Side-chain substitutions in a nanobody against ferroxidase

The target is a ferroxidase from Neoptera: MSTIQITRVIGSLLPAFRNAVSARTIAPPLSRKCTTTSDLDPVQYEKACSETLESLSEYFEEIVEQVDHLKMSDISYGDGVLTVNFGPTYGSYVINRQTPNKQIWLSSPTSGPKRYDFVGDVETENGKWIYRHTGETLHELLQKEIKEIAKTNVDFFKLPFSKAS

The starting binder is a nanobody, numbered sequentially along its chain: QVQLQESGGGLVQPGGSLRLSCAASGSDTIFNWMGWYRQPPGKQREWVATIIIQGIATYADSVKGRFAISRDNAKNTVYLQMNDLKPEDTAVYYCNAEGSDIESWGQGTQVTVSS

This is the structural model for those sequences.
């Protein structure tokens, strides 16, 4: 019930080069509030967010050390901001804490900006970060996009708070 | 209530440059994300670039190396420097600003790249 799936599509014409599957009429943007409510208190949010970003930082370091064409990459994590710079060919990911919303925000050079809401139980480590418009998790997006960049298998699903539903 | 006002659009020849500006007014909020989207004729709106409050920028592949986004937090303003413009860059460019409680869009500014 917390997710509004429908966004108004501006422009009505079918794209010529795309599969012209349904461009659904989308609900109006969420102008009334951008905050997604969850039962997370600030301490739970900080734990889930910090563990997610720290584990991502460590895993990105591992990936770029093991993949020859990414060895010049720069991974930086501080003040709740994870920057993954793959160089000019592949671009940079920015993944950051957004405490007021209890979210993680992603800026992907492939798919653009996304906001992720936490779903699950922080105390039992059973949770994931969901993009409300599609239901795709943060780790699902990274799994597919980073596999393309790294040209090899990766496994973001071994990380904390990563499980797909 | 927040209002975003774009400026700097216009007609330009291929290879030319334009600089877009977007100022946010009516709020004390410094937005966490500011960015640019564009809608080419007959196509869906597409993301162009984002810059976070710390000044770190991300770009879509189609504009990487040609466009540069920057922001002035004191003025709540975001800029898009567009160099080496191509006919494919023709679109209405929209400013977007996102804070913890609010998402705002500008009215759009037309950029036309044509001989």
């Amino acid at each position: 019930m917390s997710t509004i799936q429908i966004t108004r599509v501006i422009g009505s014409l079918l794209p010529a080069f795309r599969n012209a599957v349904s461009a659904r009429t989308i609900a109006p943007p969420l102008s009334r509030k951008c905050t997604t409510t969850s039962d997370l208190d600030p301490v739970q949010y900080e734990k889930a967010c910090s563990e997610t970003l720290e584990s991502l930082s460590e895993y990105f370091e591992e990936i770029v050390e093991q993949v020859d064409h990414l060895k010049m990459s720069d991974i930086s994590y501080g003040d709740g901001v994870l920057t993954v710079n793959f160089g000019p060919t592949y671009g940079s990911y920015v993944i950051n804490r957004q405490t007021p919303n209890k979210q993680i925000w992603l800026s992907s050079p492939t798919s653009g900006p996304k906001r992720y809401d936490f779903v699950g139980d922080v105390e039992t480590e059973n949770g994931k970060w969901i993009y409300r418009h599609t239901g795709e998790t943060l780790h699902e997006l990274l799994q597919k996009e980073i596999k393309e960049i790294a040209k090899t298998n990766v496994d973001f699903f071994k990380l904390p708070f990563s499980k797909a539903s | 209530q927040v209002q975003l006002q774009e400026s700097g659009g216009g007609l330009v020849q291929p290879g030319g440059s334009l600089r877009l500006s977007c100022a946010a007014s009516g709020s004390d909020t410094i937005f966490n994300w500011m960015g640019w989207y564009r809608q080419p004729p007959g196509k869906q709106r597409e993301w162009v670039a984002t810059i976070i409050i710390q000044g770190i920028a991300t770009y879509a592949d189609s504009v990487k190396g040609r466009f540069a986004i920057s922001r002035d937090n004191a003025k709540n303003t975001v800029y898009l420097q567009m160099n080496d413009l191509k006919p494919e860059d023709t679109a209405v460019y929209y400013c977007n600003a996102e804070g913890s409680d609010i998402e705002s869009w500008g009215q759009g500014t037309q950029v036309t790249v044509s001989s």

All structures and outcomes here are computed rather than measured, with each effect inferred by comparing predicted interfaces.

The first variant changes binder Trp33 to Met and Asp101 to Asn. Trp33, in the CDR1 loop, rests against target Trp105, Leu106 and Pro113, while Asp101, in CDR3, only grazes target Lys33, Cys34 and Thr35. Carrying both substitutions, the binder is predicted to attach less firmly, and the starting design remains the parent sequence. Met33 keeps only the packing with target Trp105, and Asn101 brushes target Asn101. Losing the broad indole ring is a plausible cause, although the two effects cannot be separated.

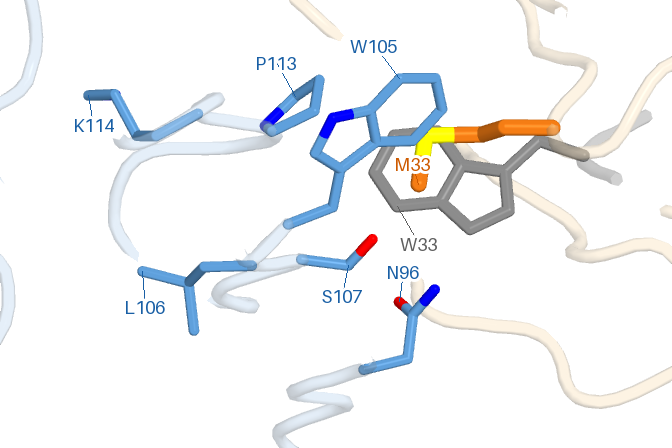
Binder Trp33 to Met near target Trp105, Leu106 and Pro113, with the old side chain gray, the new one orange and target residues blue. Dashes in these pictures mark polar contacts in a single prediction; a bond that most other predictions lack is treated as absent in the text.

Binder Gly99 to Asp alters a CDR3 residue in slight contact with target Asn101, Trp105 and Arg115. For this variant, the predicted strength of binding grows, and it becomes the parent sequence. Asp99 itself only skims target Gln98 and Trp105, but the binder shifts, bringing its Ile52 against target Val94 and its Thr58 against target Pro109. Local contacts do not explain the gain; replacing a flexible glycine may help set the loop's shape.

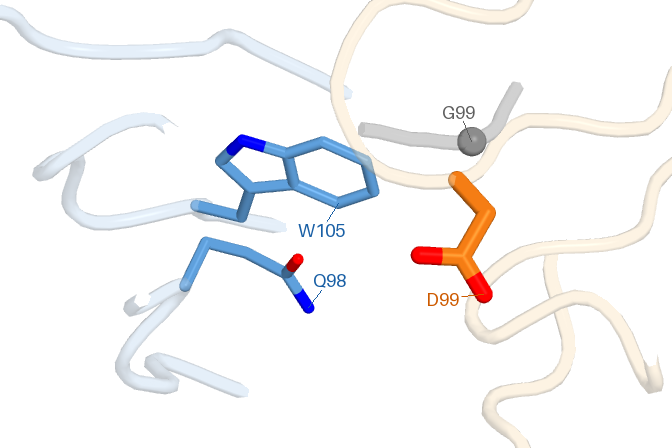
Binder Gly99 to Asp, with target Gln98 and Trp105.

Binder Trp33 to Phe replaces the ring that now lies against target Trp105, Leu106, Pro113 and Lys114. In predicted binding, the parent sequence has a large advantage and is kept. The variant cannot be placed reliably on the target, so its contacts are unknown. Aromatic character alone seems insufficient, and the site may need the full surface of tryptophan.

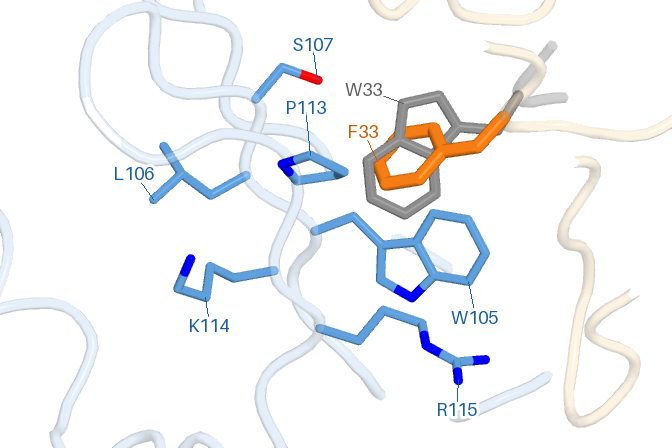
Binder Trp33 to Phe, with target Trp105, Leu106, Pro113 and Lys114.

Binder Ser100 to Pro changes a CDR3 residue whose backbone hydrogen-bonds to target Asn101 and Arg115. With proline, the binder is expected to attach more firmly, and the substitution is carried forward. The new ring packs against target Pro100 and Asn101, and the backbone bond to target Arg115 survives. That arginine also gains packing from binder Trp33 and a backbone hydrogen bond from binder Asp99. Proline probably stiffens the loop in a shape that suits this surface.

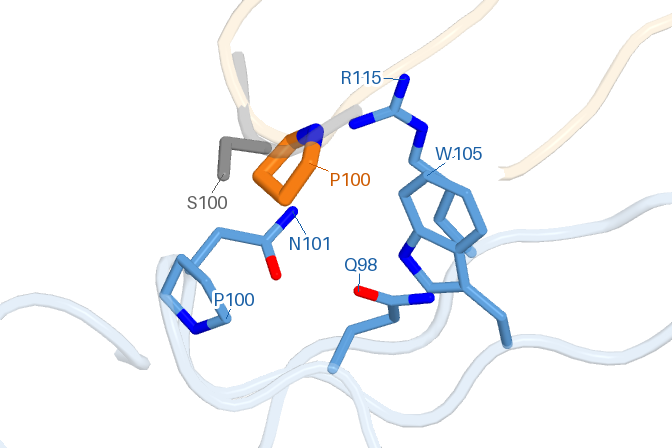
Binder Ser100 to Pro, with target Pro100, Asn101 and Arg115.

Binder Glu98 to Gln removes the charge from a CDR3 residue that forms a salt bridge with target Arg115. The computed strength of binding shrinks, so Glu98 stays. Glutamine still reaches the arginine, but through a neutral hydrogen bond. Because the two side chains are nearly the same size, the comparison suggests that the charge matters.

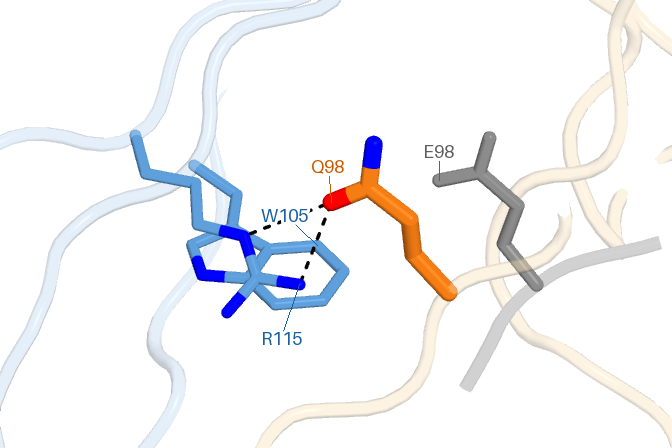
Binder Glu98 to Gln, with target Trp105 and Arg115.

Binder Ile102 to Phe enlarges a CDR3 residue that only brushes target Arg115. Against the parent sequence, predicted binding is about a tie, and isoleucine is retained. The phenyl ring meets target Lys33, while binder Asn32 loses its hydrogen bond to target Gln98. The gain and the loss may offset each other.

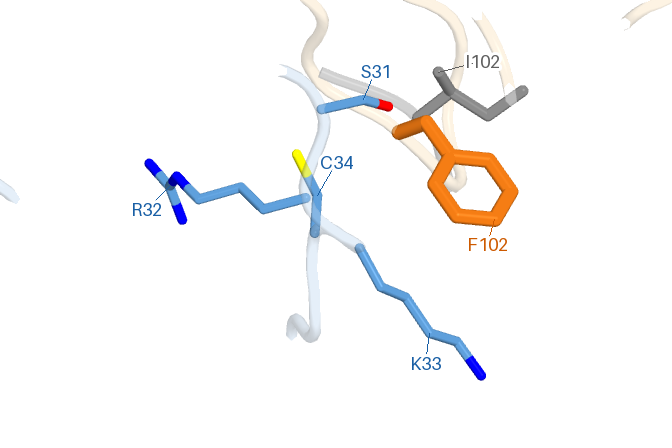
Binder Ile102 to Phe near target Arg32 and Lys33, with the old binder laid onto the new pose.

Binder Ile102 to Arg puts a positive charge at the same position, on the fringe of target Arg115. This binder is predicted to attach less firmly and is set aside. Arg102 makes only marginal contact, and in the shifted pose binder Asn32 leaves target Trp105 and binder Trp33 leaves target Arg115. Repulsion between the arginines could be responsible.

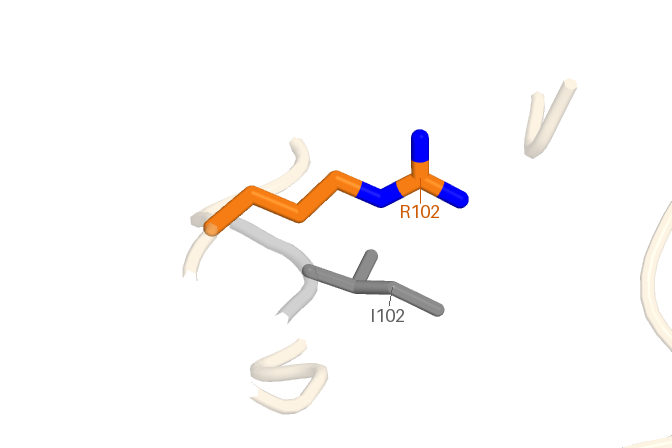
Binder Ile102 to Arg, with the old binder laid onto the new pose.

Another variant combines binder Tyr59 to Phe with Pro100 to Leu. Tyr59, in CDR2, grazes target Pro109; the binder's proline lies against target Pro100 and Asn101 and bonds through its backbone to target Arg115. The predicted strength of binding shrinks sharply, and neither substitution is kept. Phe59 remains peripheral. Leu100 still meets target Pro100 and makes backbone bonds to target Asn101 and Arg115, but binder Asp99 loses its own bond to that arginine. Loss of proline's rigidity is a possible cause, though this pair alone cannot establish it.

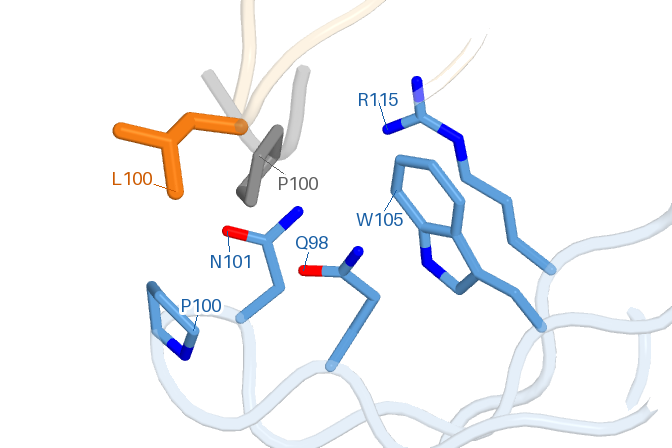
Binder Pro100 to Leu, with target Pro100, Asn101 and Arg115.

Binder Asn32 to Gln lengthens a CDR1 side chain that hydrogen-bonds to target Gln98 and leans on target Trp105. The advantage in predicted binding goes to the variant, which becomes the parent sequence. Gln32 preserves both interactions as the pose adjusts: binder Ile56 moves from target Val94 to Ser92, and binder Ile52 meets target Ser107. The extra methylene may let the amide keep its partner while the rest of the binder settles.

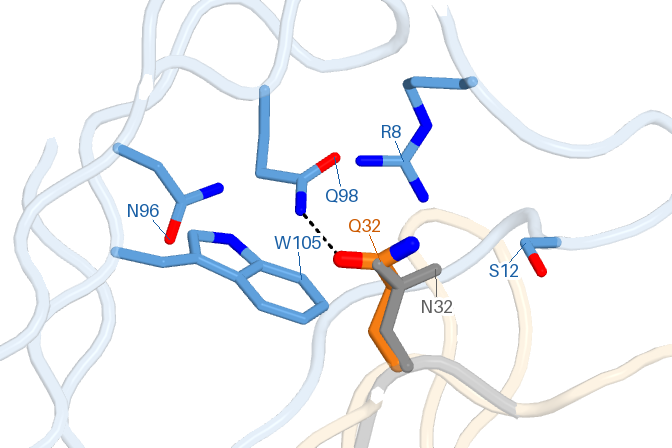
Binder Asn32 to Gln near target Gln98 and Trp105, with the old binder laid onto the new pose.

Binder Ile102 to Lys replaces a side chain now in light contact with target Ser31, Arg32 and Arg115. Carrying lysine, the binder is expected to hold less firmly, so the parent sequence stands. Lys102 only skims target Arg115, binder Glu103 loses its backbone bond to target Arg32, and binder Ser104 parts from target Ser31. With phenylalanine tolerated and both cations disfavored, positive charge near the target's arginines is the likely problem.

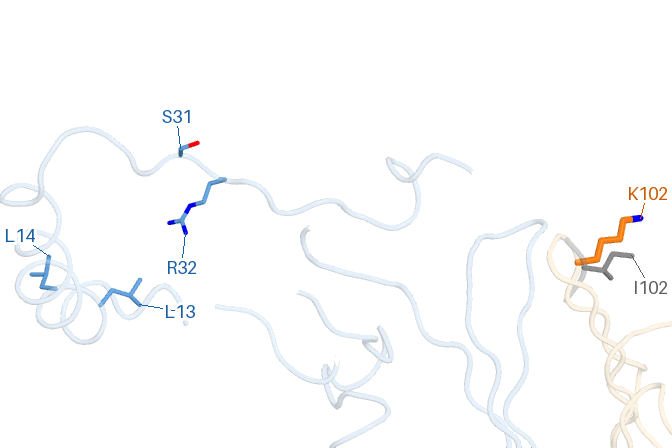
Binder Ile102 to Lys, with target Ser31 and Arg32.

Binder Glu98 to Tyr exchanges the salt-bridge partner of target Arg115 for an aromatic residue. The modelled strength of binding falls, and the variant is dropped. Tyr98 lies against target Trp105 and Arg115, and contacts rearrange around binder Trp33 and Trp47. The added packing apparently cannot make up for the ion pair.

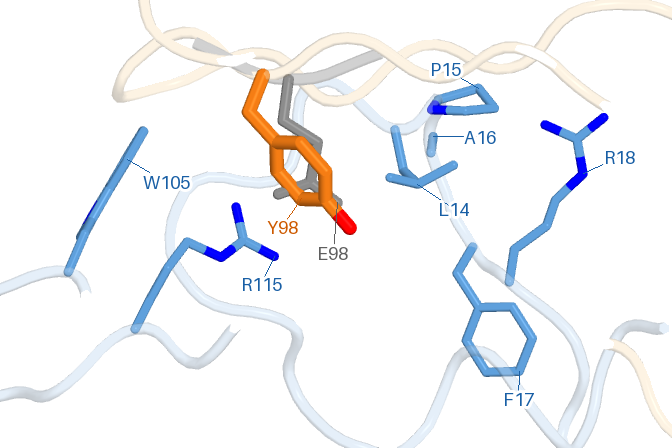
Binder Glu98 to Tyr, with target Phe17, Trp105 and Arg115.

Binder Trp33 to Phe is next paired with Glu103 to Asn. Trp33 touches target Trp105, Pro113, Lys114 and Arg115, while Glu103, in CDR3, holds target Arg32 by a salt bridge and a hydrogen bond between backbones. Predicted binding favors the parent sequence by a wide margin, and it is kept. The variant adopts a different pose, with Phe33 reaching only target Trp105 and Pro113, and Asn103 grazing target Arg115. The smaller ring was already very costly alone, so the share due to Asn103 is unclear.

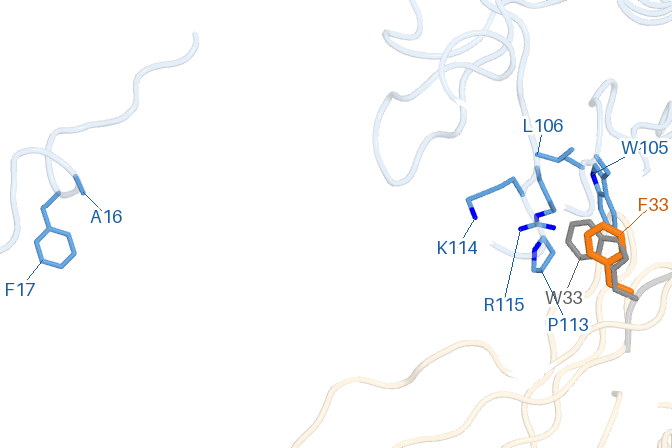
Binder Trp33 to Phe, with target Trp105, Pro113, Lys114 and Arg115.

Binder Tyr59 to Val and Glu98 to Phe together replace a slight contact with target Pro109 and the salt bridge with target Arg115. With these substitutions, the binder is predicted to attach less firmly, and both are discarded. It docks differently, with Val59 still at the edge of target Pro109 and Phe98 against target Trp105 and Arg115. The result fits a need for negative charge at binder position 98, although valine may contribute.

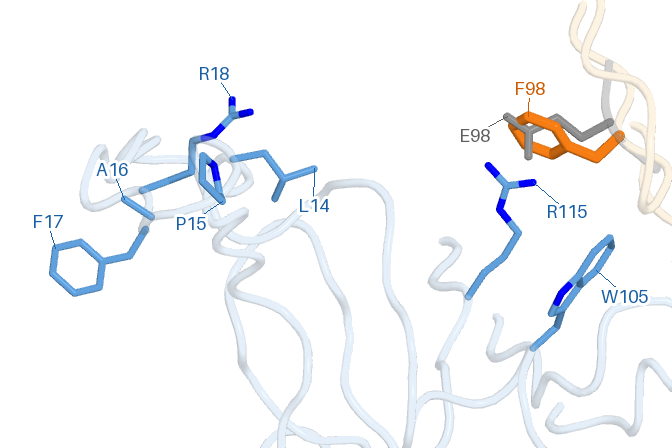
Binder Glu98 to Phe, with target Phe17, Trp105 and Arg115.

Binder Glu98 to Asp shortens the side chain paired with target Arg115 while preserving its charge. The predicted strength of binding declines, so glutamate stays. Asp98 keeps the salt bridge and touches target Trp105, but binder Gln32 loses that tryptophan, and binder Trp33 slides from target Lys114 and Arg115 toward Leu106 and Ser107. Length seems to matter as well as charge, perhaps because a shorter acid must draw the binder out of position to reach its partner.

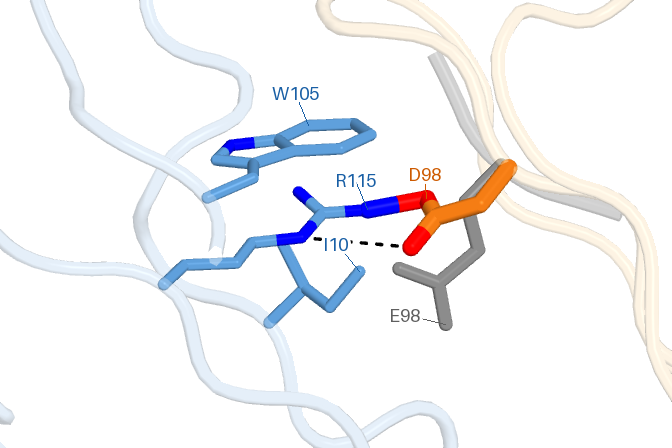
Binder Glu98 to Asp near target Trp105 and Arg115, with the old binder laid onto the new pose.

Binder Glu103 to Trp puts a bulky ring in place of the acid that engages target Arg32 through side chain and backbone. The parent sequence holds a large advantage in computed binding and is retained. Trp103 finds no stable partner, binder Gln32 separates from target Trp105, and binder Trp33 from target Lys114. The cost probably reflects both the lost ion pair and the disturbed packing.

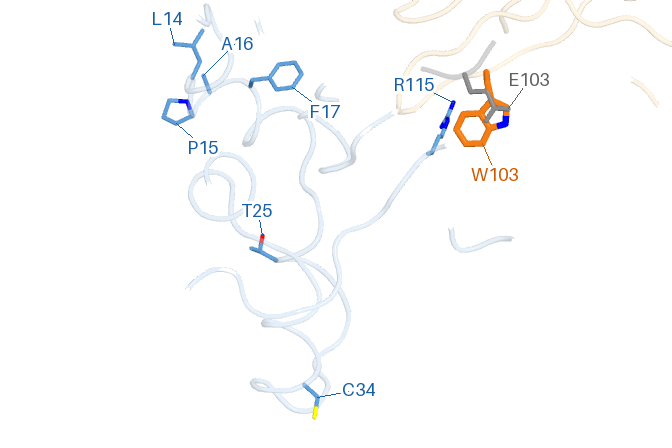
Binder Glu103 to Trp, with target Pro15, Phe17 and Arg115.

Binder Glu103 to Lys reverses the charge of the same partner of target Arg32. Carrying it, the binder is expected to attach less firmly, and Glu103 remains. In a different pose, the lysine sits near the likewise positive target Arg115. Attraction appears to have given way to repulsion, although the larger loss with neutral tryptophan suggests that charge is only part of the explanation.

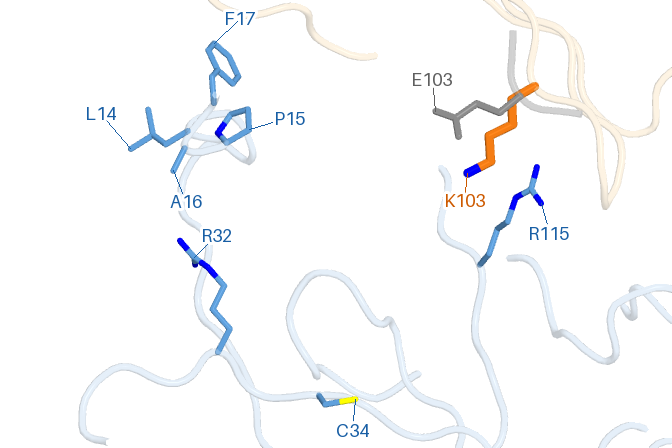
Binder Glu103 to Lys, with target Arg32 and Arg115.

In CDR2, binder Ile52 to Val accompanies Thr58 to Asn. Ile52 rests on target Val94 and Ser107, and Thr58 on target Pro109. For this variant, the predicted strength of binding grows, and both substitutions enter the parent sequence. Val52 retains only light contact, whereas Asn58 hydrogen-bonds to target Ser107 and the backbone of target Ser92, and lies against target Ser108 and Pro109. Binder Gln54 and Ile56 also settle on target Val81 and Val94, respectively. The smaller valine may make room for the amide to reach these polar groups, but neither substitution can be credited alone.

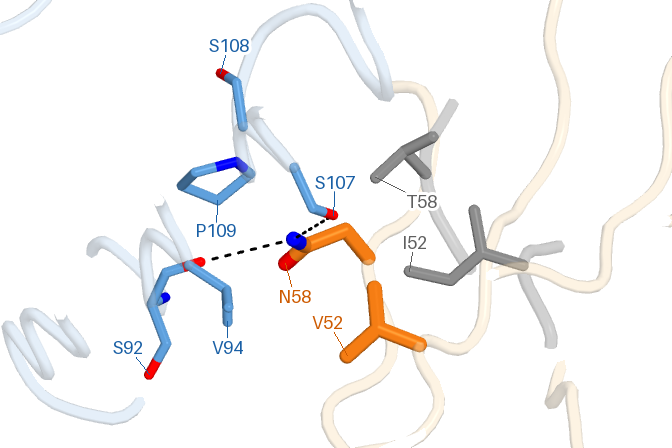
Binder Ile52 to Val and Thr58 to Asn, with target Ser92, Val94, Ser107, Ser108 and Pro109.

Binder Tyr59 to Phe, on its own, removes the hydroxyl from a residue that grazes target Pro109. Variant and parent sequence roughly tie in predicted binding, and tyrosine is kept. Phe59 makes the same slight contact, so the hydroxyl seems dispensable. This points to binder Pro100 to Leu as the source of the earlier pair's large loss, although the parent sequence has since changed.

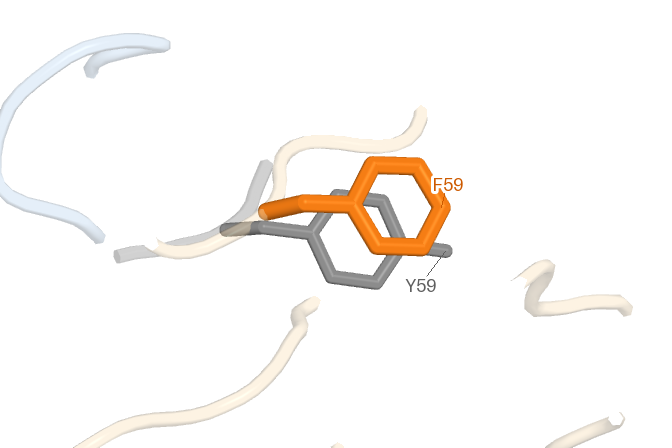
Binder Tyr59 to Phe in close-up.

The best design carries Asn32 to Gln, Ile52 to Val, Thr58 to Asn, Gly99 to Asp and Ser100 to Pro. It is predicted to bind far better than the starting nanobody, through a confidently modelled interface.

Its sequence is: QVQLQESGGGLVQPGGSLRLSCAASGSDTIFQWMGWYRQPPGKQREWVATIVIQGIANYADSVKGRFAISRDNAKNTVYLQMNDLKPEDTAVYYCNAEDPDIESWGQGTQVTVSS

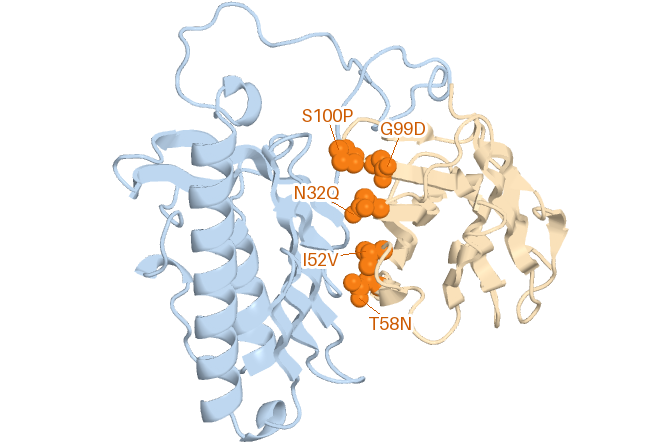
The whole final complex, with the target pale blue, the binder pale orange and the side chains that differ from the start as orange spheres.

The predictions favor a binder organized around target Trp105 and Arg115. Binder position 33 calls for tryptophan, whose broad ring spans both residues along with target Pro113 and Lys114. Binder position 98 calls for glutamate, with the charge and reach to pair with the arginine, and position 32 for glutamine, which bonds to target Gln98 while resting on target Trp105. In the binder's CDR3, Asp99 and Pro100 are favored, probably because they shape a backbone that hydrogen-bonds to target Asn101 and Arg115.

Alongside this core, the predictions favor binder Val52 and Asn58 as a pair, with the amide addressing target Ser92 and Ser107, while the binder's framework Trp47 covers target Ser111 to Pro113. Glutamate is preferred at binder position 103, although its pairing with target Arg32 is not among the final design's main contacts. Binder positions 59 and 102 accept phenylalanine without benefit. The changes to avoid in the binder are a smaller side chain at 33, a neutral or shorter one at 98, positive charge at 102 or 103, a bulky ring at 103 and, most likely, giving up the proline at 100.